Biochemist: The target is a bacterial protein with an MXAN-0049 immunity domain: MQKLLFPDIKKTPNITLSDKASCYEMIWEDGGHIDQNIYDLSNLEFICEGPPPKKKIDLLISDIGCPLVSERLKDKLQEEKIENIHFYPAQVLNSYNKDHYSNFYALNISKLESCIDTEQSEFKGRIINGKLRGIRRINKLILQPTTSAICRVTFFRRLIVVSDLALTVFNDSSFSGIKLIEPRRWDGFRGEKQ

The starting binder is a nanobody, numbered sequentially along its chain: QVQLQESGGGLVQPGGSLRLSCAASGRPFSIYDMSWFRQAPGKEREFVATAGRYEGETFYADSVQGRFTVSRDNAKNTVYLQMNSLKPEDTAVYYCAIEKLFYGRPPITYWGQGTQVTVSS

Modelled complex:
């Protein structure tokens, strides 16, 4: 079973990259290795827009597609030996006074899979000679089987697909801020279709 | 907080060319999709083209495919629309747009004020 990983918008605020962060590049959605000889990850700083949540949150996802996980969620993912994930210290500040809200870990997913079923899915994009070249939006998402328990999706890299042990971890109700969406029920941006 | 200013519109004969520019001010826009829309009198605003935030990720409406080229210069926070082989039906106000996407939430769209393109003999 495969699910899409989203923040629970009822519990989580908008998170934006700080203008003082050490790296502004779009690297967190690539599904590849981050070369720290090229990219400076020494200050991963994000802003919690609006009042920070009063309860502990275990998953946030920023406007640059970078997932931010609590230490305990990071520890659980490592305990389960989930492959193709890497963690980097990050901090989140509140927008009112720039005070520290909480420490997190930026999560890089180093697996990109061509798992969109282009015959059964409905999308705006182009296919040339049977090869998908790009997708602007998806209206109905049907996935082929993935090989990694967590991955980014070729041609629609904002998506995070979880299955197997990773799905079990993210589906644990003891973690807060997580929304898991069935691909066929995804509305293309907000949540599940009714 | 985001300001968009289009330029390069004007009057052109059928078969002619125009290049539109849209300069964005404020924060760096390398992390956003930058799009063009157009609206002819009495019609709904329609999608024209997107210069995606990832290199080489461009999309076009069927009606302009092969005639229009969208590009962006992230260092200048500017998106361009090269319009070739212009037709009278391309006559419209052209709007620049930036879409800020949040996971699980409606996108926030920032619009420019528009620039008039008129194609007539």
């Amino acid at each position: 079973m495969q699910k899409l990983l989203f923040p629970d918008i009822k519990k989580t605020p908008n998170i934006t990259l700080s203008d003082k962060a050490s790296c502004y590049e779009m690297i967190w959605e690539d599904g590849g290795h981050i070369d720290q000889n090229i990219y400076d990850l020494s200050n991963l700083e994000f802003i919690c827009e609006g009042p920070p949540p009063k309860k502990k949150i275990d998953l946030l996802i920023s406007d640059i597609g970078c997932p931010l996980v609590s230490e305990r969620l990071k520890d659980k993912l490592q305990e389960e030996k989930i492959e193709n994930i890497h963690f980097y210290p990050a901090q989140v500040l509140n927008s009112y006074n720039k005070d520290h809200y909480s420490n997190f870990y930026a999560l890089n997913i180093s697996k990109l899979e061509s798992c969109i079923d282009t015959e059964q899915s409905e999308f705006k994009g182009r296919i040339i000679n049977g090869k998908l070249r790009g997708i602007r939006r998806i209206n109905k998402l049907i996935l082929q089987p993935t090989t990694s328990a967590i991955c980014r999706v070729t041609f629609f890299r904002r998506l995070i697909v979880v299955s197997d042990l990773a799905l079990t971890v993210f589906n644990d109700s003891s973690f807060s801020g997580i929304k898991l969406i069935e691909p066929r029920r995804w509305d293309g941006f907000r949540g599940e279709k009714q | 907080q985001v300001q968009l200013q289009e330029s390069g519109g004007g009057l052109v004969q059928p078969g002619g060319s125009l290049r539109l520019s849209c300069a964005a001010s404020g924060r760096p826009f390398s992390i956003y999709d930058m799009s063009w829309f157009r609206q002819a009198p009495g019609k709904e605003r329609e999608f024209v083209a997107t210069a995606g935030r990832y290199e080489g990720e461009t999309f076009y409406a069927d009606s302009v495919q092969g005639r229009f080229t969208v590009s962006r210069d992230n260092a200048k926070n500017t998106v361009y629309l090269q319009m070739n082989s212009l037709k009278p039906e391309d006559t419209a106000v052209y709007y620049c747009a930036i879409e800020k996407l949040f996971y699980g939430r409606p996108p926030i769209t920032y619009w420019g004020q528009g620039t008039q393109v008129t194609v007539s003999s």

How does it sit?

Structural biologist: Its CDR1 and CDR2 meet the target's helix around Met26 and Glu29, while Phe59 lies on the target's Gly134 to Arg136 strand. CDR3 reaches the target's N-terminal stretch, Asp63 and Arg158. All structures and binding outcomes here are computed estimates, and none has been measured.

Biochemist: Binder Arg105, in CDR3, touches target Ile9 and hydrogen-bonds to Asn14 and the Thr12 backbone. Does R105D damage binding?

Structural biologist: It does; predicted binding suffers badly, and no reliable pose emerges. Aspartate is short and cannot donate those hydrogen bonds, which may explain it.

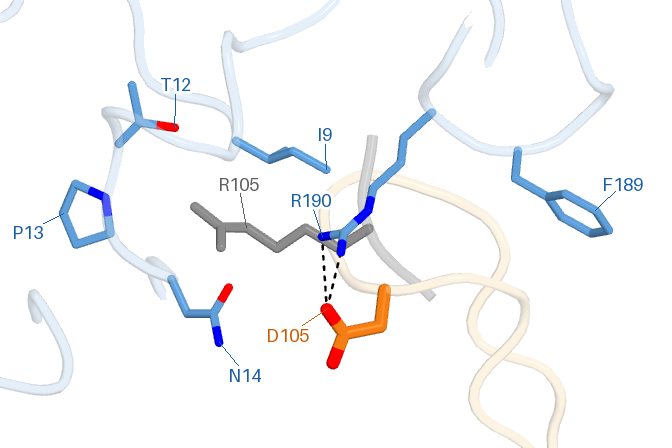
R105D near target Ile9, Thr12 and Asn14, with the old side chain gray, the new one orange and target residues blue. In every panel, a dashed line is a polar contact in that particular model; the text follows the consensus of the predictions, so the two can differ.

Biochemist: Imagine Y54D with F102Y. Binder Tyr54 contacts target Met26, Glu29 and Arg157; Phe102 contacts target Asn14, Thr16 and Asp63. How does affinity compare?

Structural biologist: It is predicted to be far lower, with no dependable placement. An aspartate beside target Glu29 could be repelled, but this mutant cannot separate the swaps.

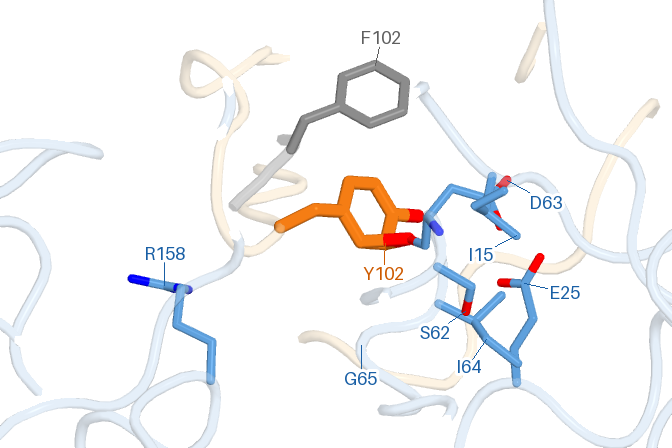
F102Y near target Ile15, Asp63 and Arg158.

Biochemist: Would F102S with R105V, changing both CDR3 contacts with target Asn14, make the binder better?

Structural biologist: Probably not; it looks far worse in the model, which cannot place it. Losing the ring's packing, the arginine's hydrogen bonds, or both could be responsible.

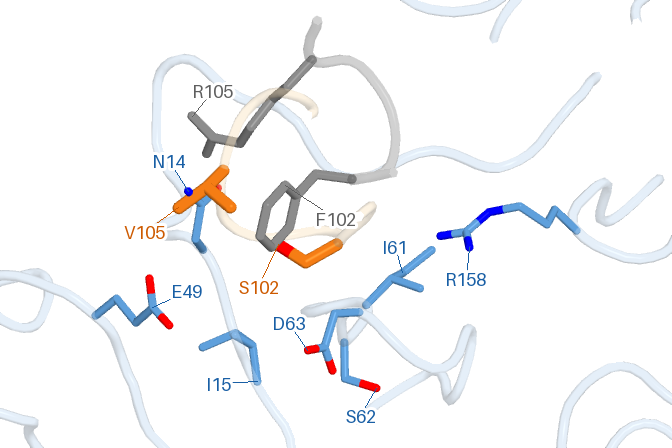
F102S and R105V laid onto the earlier pose, near target Asn14 and Asp63.

Biochemist: Binder Ser30, in CDR1, only grazes target Tyr24 and Met26. Does S30F hurt?

Structural biologist: It doesn't; predicted binding is stable. The ring rests on target Glu25 and Met26, apparently adding little, so the starting design remains the current lead.

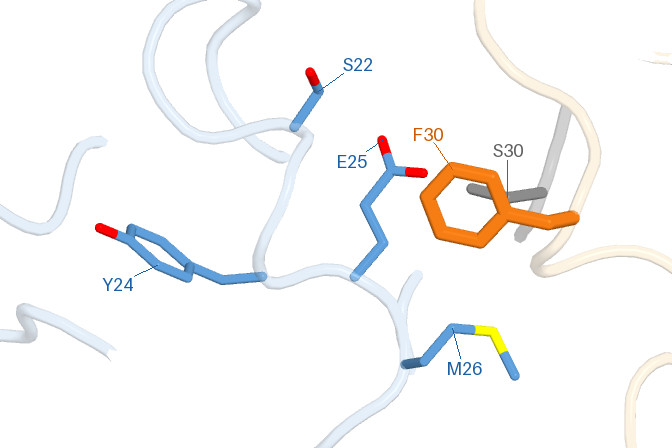
S30F beside target Tyr24, Glu25 and Met26.

Biochemist: Suppose we pair Y54D, at the target's helix, with F59W, where phenylalanine covers target Gly134, Ile135 and Arg136. What happens to affinity?

Structural biologist: Computed affinity is far lower, and the pose is uncertain. Both mutants containing Y54D fare badly, casting suspicion on it, though tryptophan might also crowd the strand.

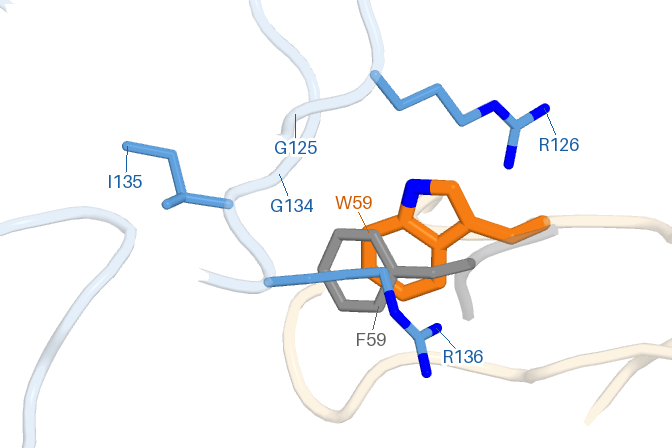
F59W beside target Gly134, Ile135 and Arg136.

Biochemist: Would Y54H alone help? That tyrosine hydrogen-bonds to target Glu29.

Structural biologist: Probably not; the prediction looks unchanged, so we keep tyrosine. Histidine preserves that bond and the packing against target Met26, Glu29 and Arg157, suggesting that either hydrogen-donating ring serves.

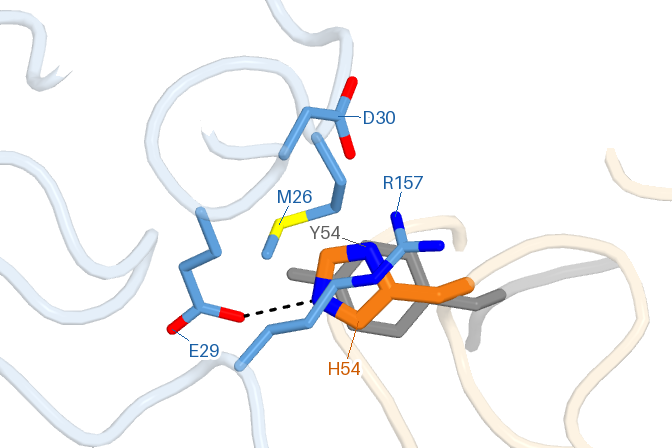
Y54H near target Met26, Glu29 and Arg157.

Biochemist: Binder Tyr32 brushes target Asp63. Arg53 touches target Met26 and forms a salt bridge with Glu29, but lies near positive Arg158. Is Y32F with R53I damaging?

Structural biologist: It is; modelled binding suffers, with no convincing pose. Losing the salt bridge may outweigh any relief from repulsion, although Y32F could contribute.

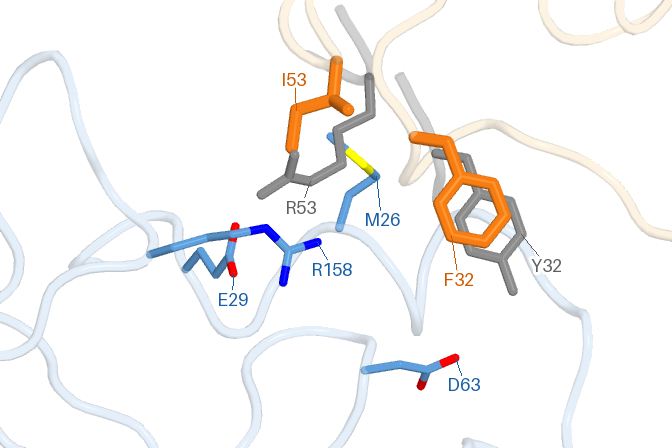
Y32F and R53I near target Met26, Glu29, Asp63 and Arg158.

Biochemist: Picture F102Y with Y103S. Binder Phe102 lies by target Asn14, Thr16 and Asp63. Tyr103 touches target Phe6, Pro7, Ile61 and Gly65, and hydrogen-bonds to Glu29, Arg152 and the Arg158 backbone. How does that compare?

Structural biologist: Predicted affinity is higher, making this the current lead. Tyr102 hydrogen-bonds to target Thr16 and packs against Asn14, Ile15 and Asp63, while Ser103 retains only Pro7 and Ile61. Binder Arg53 also no longer sits close to target Arg158. The new bond or reduced repulsion may help, but neither swap earns sole credit, and contacts don't explain why Tyr103 is dispensable.

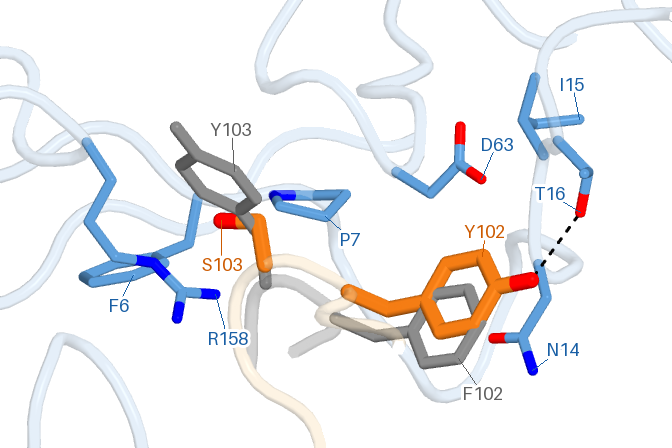
F102Y and Y103S near target Pro7, Asn14, Thr16 and Asp63.

Biochemist: Would R53I with E99Q improve that lead? Binder Arg53 still pairs with target Glu29; Glu99, in CDR3, has no consistent contact.

Structural biologist: Probably not; the prediction is far worse and gives no trustworthy pose. The lost salt bridge is again a suspect, though R53I never appears alone.

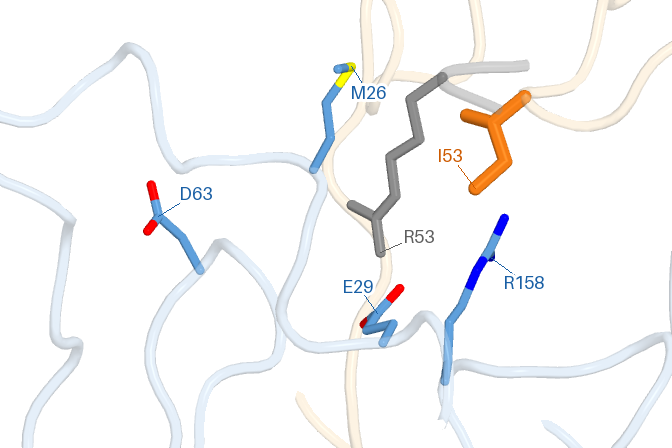
R53I near target Met26, Glu29 and Arg158.

Biochemist: Does Y102G harm binding? It removes the binder's ring from target Asn14, Ile15, Thr16 and Asp63.

Structural biologist: It does; predicted binding drops sharply and the placement becomes unreliable. This single swap suggests the ring matters, although glycine may also loosen the loop.

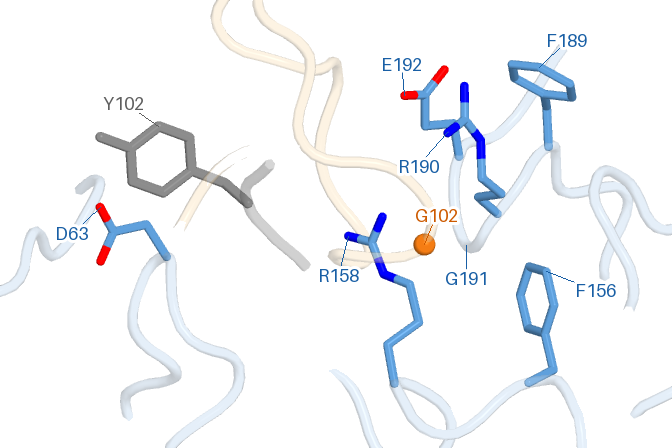
Y102G laid onto the earlier pose, near target Asp63, Arg158 and Arg190.

Biochemist: Imagine P28L with R105D. Binder Pro28, in CDR1, rests on target Tyr24; Arg105 hydrogen-bonds to target Ile9, Thr12 and Asn14. Where does affinity go?

Structural biologist: Far lower, by prediction, without a settled pose. R105D alone was harmful earlier, so this says little about leucine.

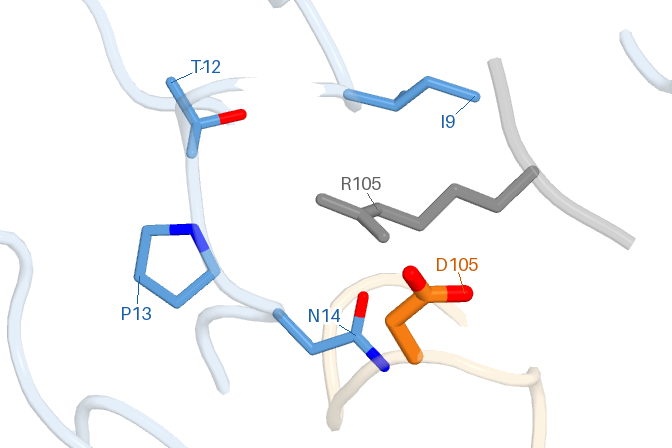
R105D laid onto the earlier pose, near target Ile9, Thr12 and Asn14.

Biochemist: Would P28Q with I31D be better? Both binder positions touch target Tyr24, and Ile31 also meets Met26 and Ile64.

Structural biologist: Probably not; it looks far worse, with no credible modelled pose. Putting a charge against that largely hydrophobic patch is plausibly costly, but glutamine may share the blame.

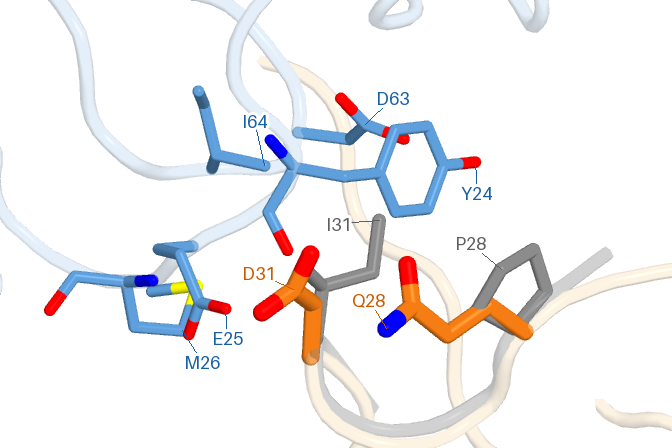
P28Q and I31D laid onto the earlier pose, near target Tyr24, Met26 and Ile64.

Biochemist: Binder Asp33, in CDR1, makes no steady contact, while Arg105 holds the target's N-terminal loop. Does D33E with R105H damage binding?

Structural biologist: It doesn't; predicted binding improves, and this becomes the current lead. The pose shifts. His105 keeps target Ile9, touches Arg190, and hydrogen-bonds to Asp187 and the Gly191 backbone. Tyr102 leaves target Asn14, Ile15 and Thr16 to pack on Ile61 and hydrogen-bond to Glu29. Binder Arg53 nears target Arg158 again, and Glu33 still lacks a steady partner. The rearranged CDR3 may explain the gain, but the swaps aren't separated.

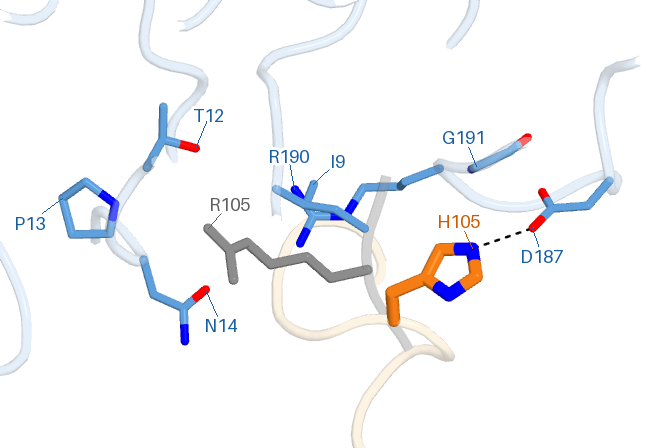
R105H near target Ile9, Asp187, Arg190 and Gly191.

Biochemist: Suppose the only change is P28L, replacing the binder's proline against target Tyr24. How does affinity compare?

Structural biologist: Expected affinity is higher, so it becomes the current lead. Leu28 packs against target Leu17 and Glu25. Binder Arg27 gains target Asp19, and Ile31 trades Met26 for Glu25. Leucine's reach and freer backbone probably help CDR1 settle.

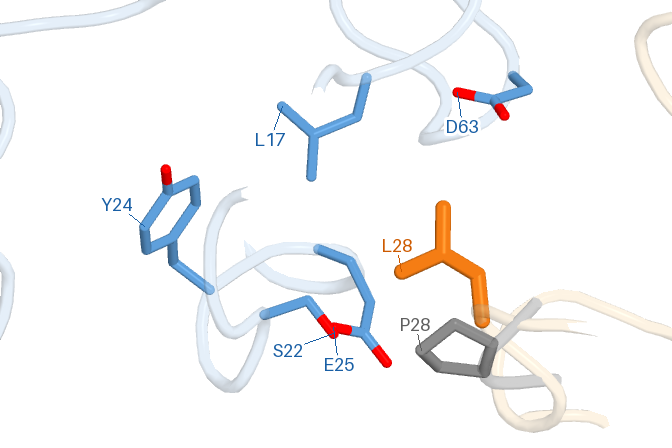
P28L near target Leu17, Tyr24 and Glu25.

Biochemist: Would I31S with S103W help? Binder Ile31 contacts target Glu25 and Asp63; Ser103 just skims target Asn14 and Arg190.

Structural biologist: Probably not; the prediction is far worse, with no clear pose. Serine may sacrifice packing, or tryptophan may crowd the rearranged loop.

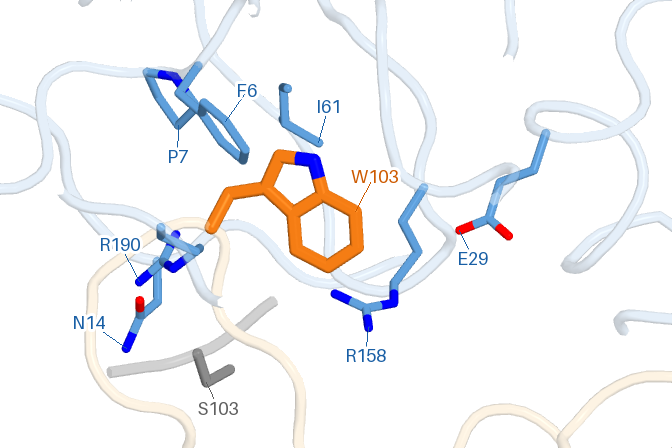
S103W laid onto the earlier pose, near target Asn14, Ile61 and Arg190.

Biochemist: Which design is best overall?

Structural biologist: The one carrying P28L, D33E, F102Y, Y103S and R105H. It is predicted to bind far better than the start, with a confidently modelled interface: QVQLQESGGGLVQPGGSLRLSCAASGRLFSIYEMSWFRQAPGKEREFVATAGRYEGETFYADSVQGRFTVSRDNAKNTVYLQMNSLKPEDTAVYYCAIEKLYSGHPPITYWGQGTQVTVSS

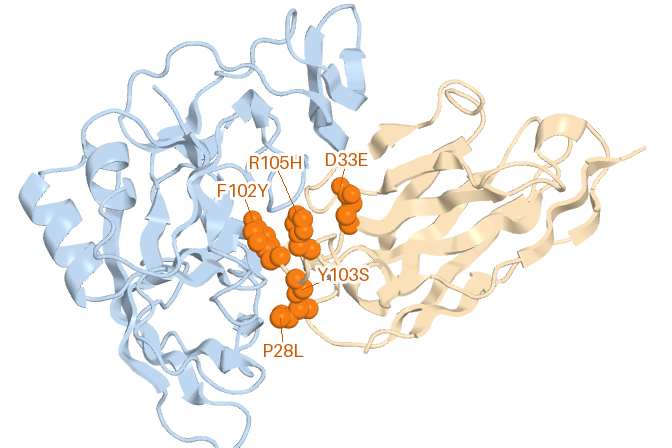
The final complex, with the target pale blue, the binder pale orange and changed side chains as orange spheres.

Biochemist: What does this target want?

Structural biologist: The predictions favor hydrogen-bond donors around target Glu29: the binder's Arg53, tyrosine or histidine at 54, and Tyr102. They favor hydrophobic Leu28 and Ile31 beside the target's helix, and His105 toward target Asp187, alongside a small residue at 103. In the final model, binder Phe59 covers the target's Gly134 to Arg136 strand, Arg27 pairs with target Asp19, and Glu33 and Glu99 pair with target Arg137, though these contributions aren't isolated.

The clearest things to avoid are aspartate at binder position 105 and glycine at 102. On the weaker evidence of paired swaps, the predictions also disfavor aspartate at 54, isoleucine at 53 and small polar residues at 31.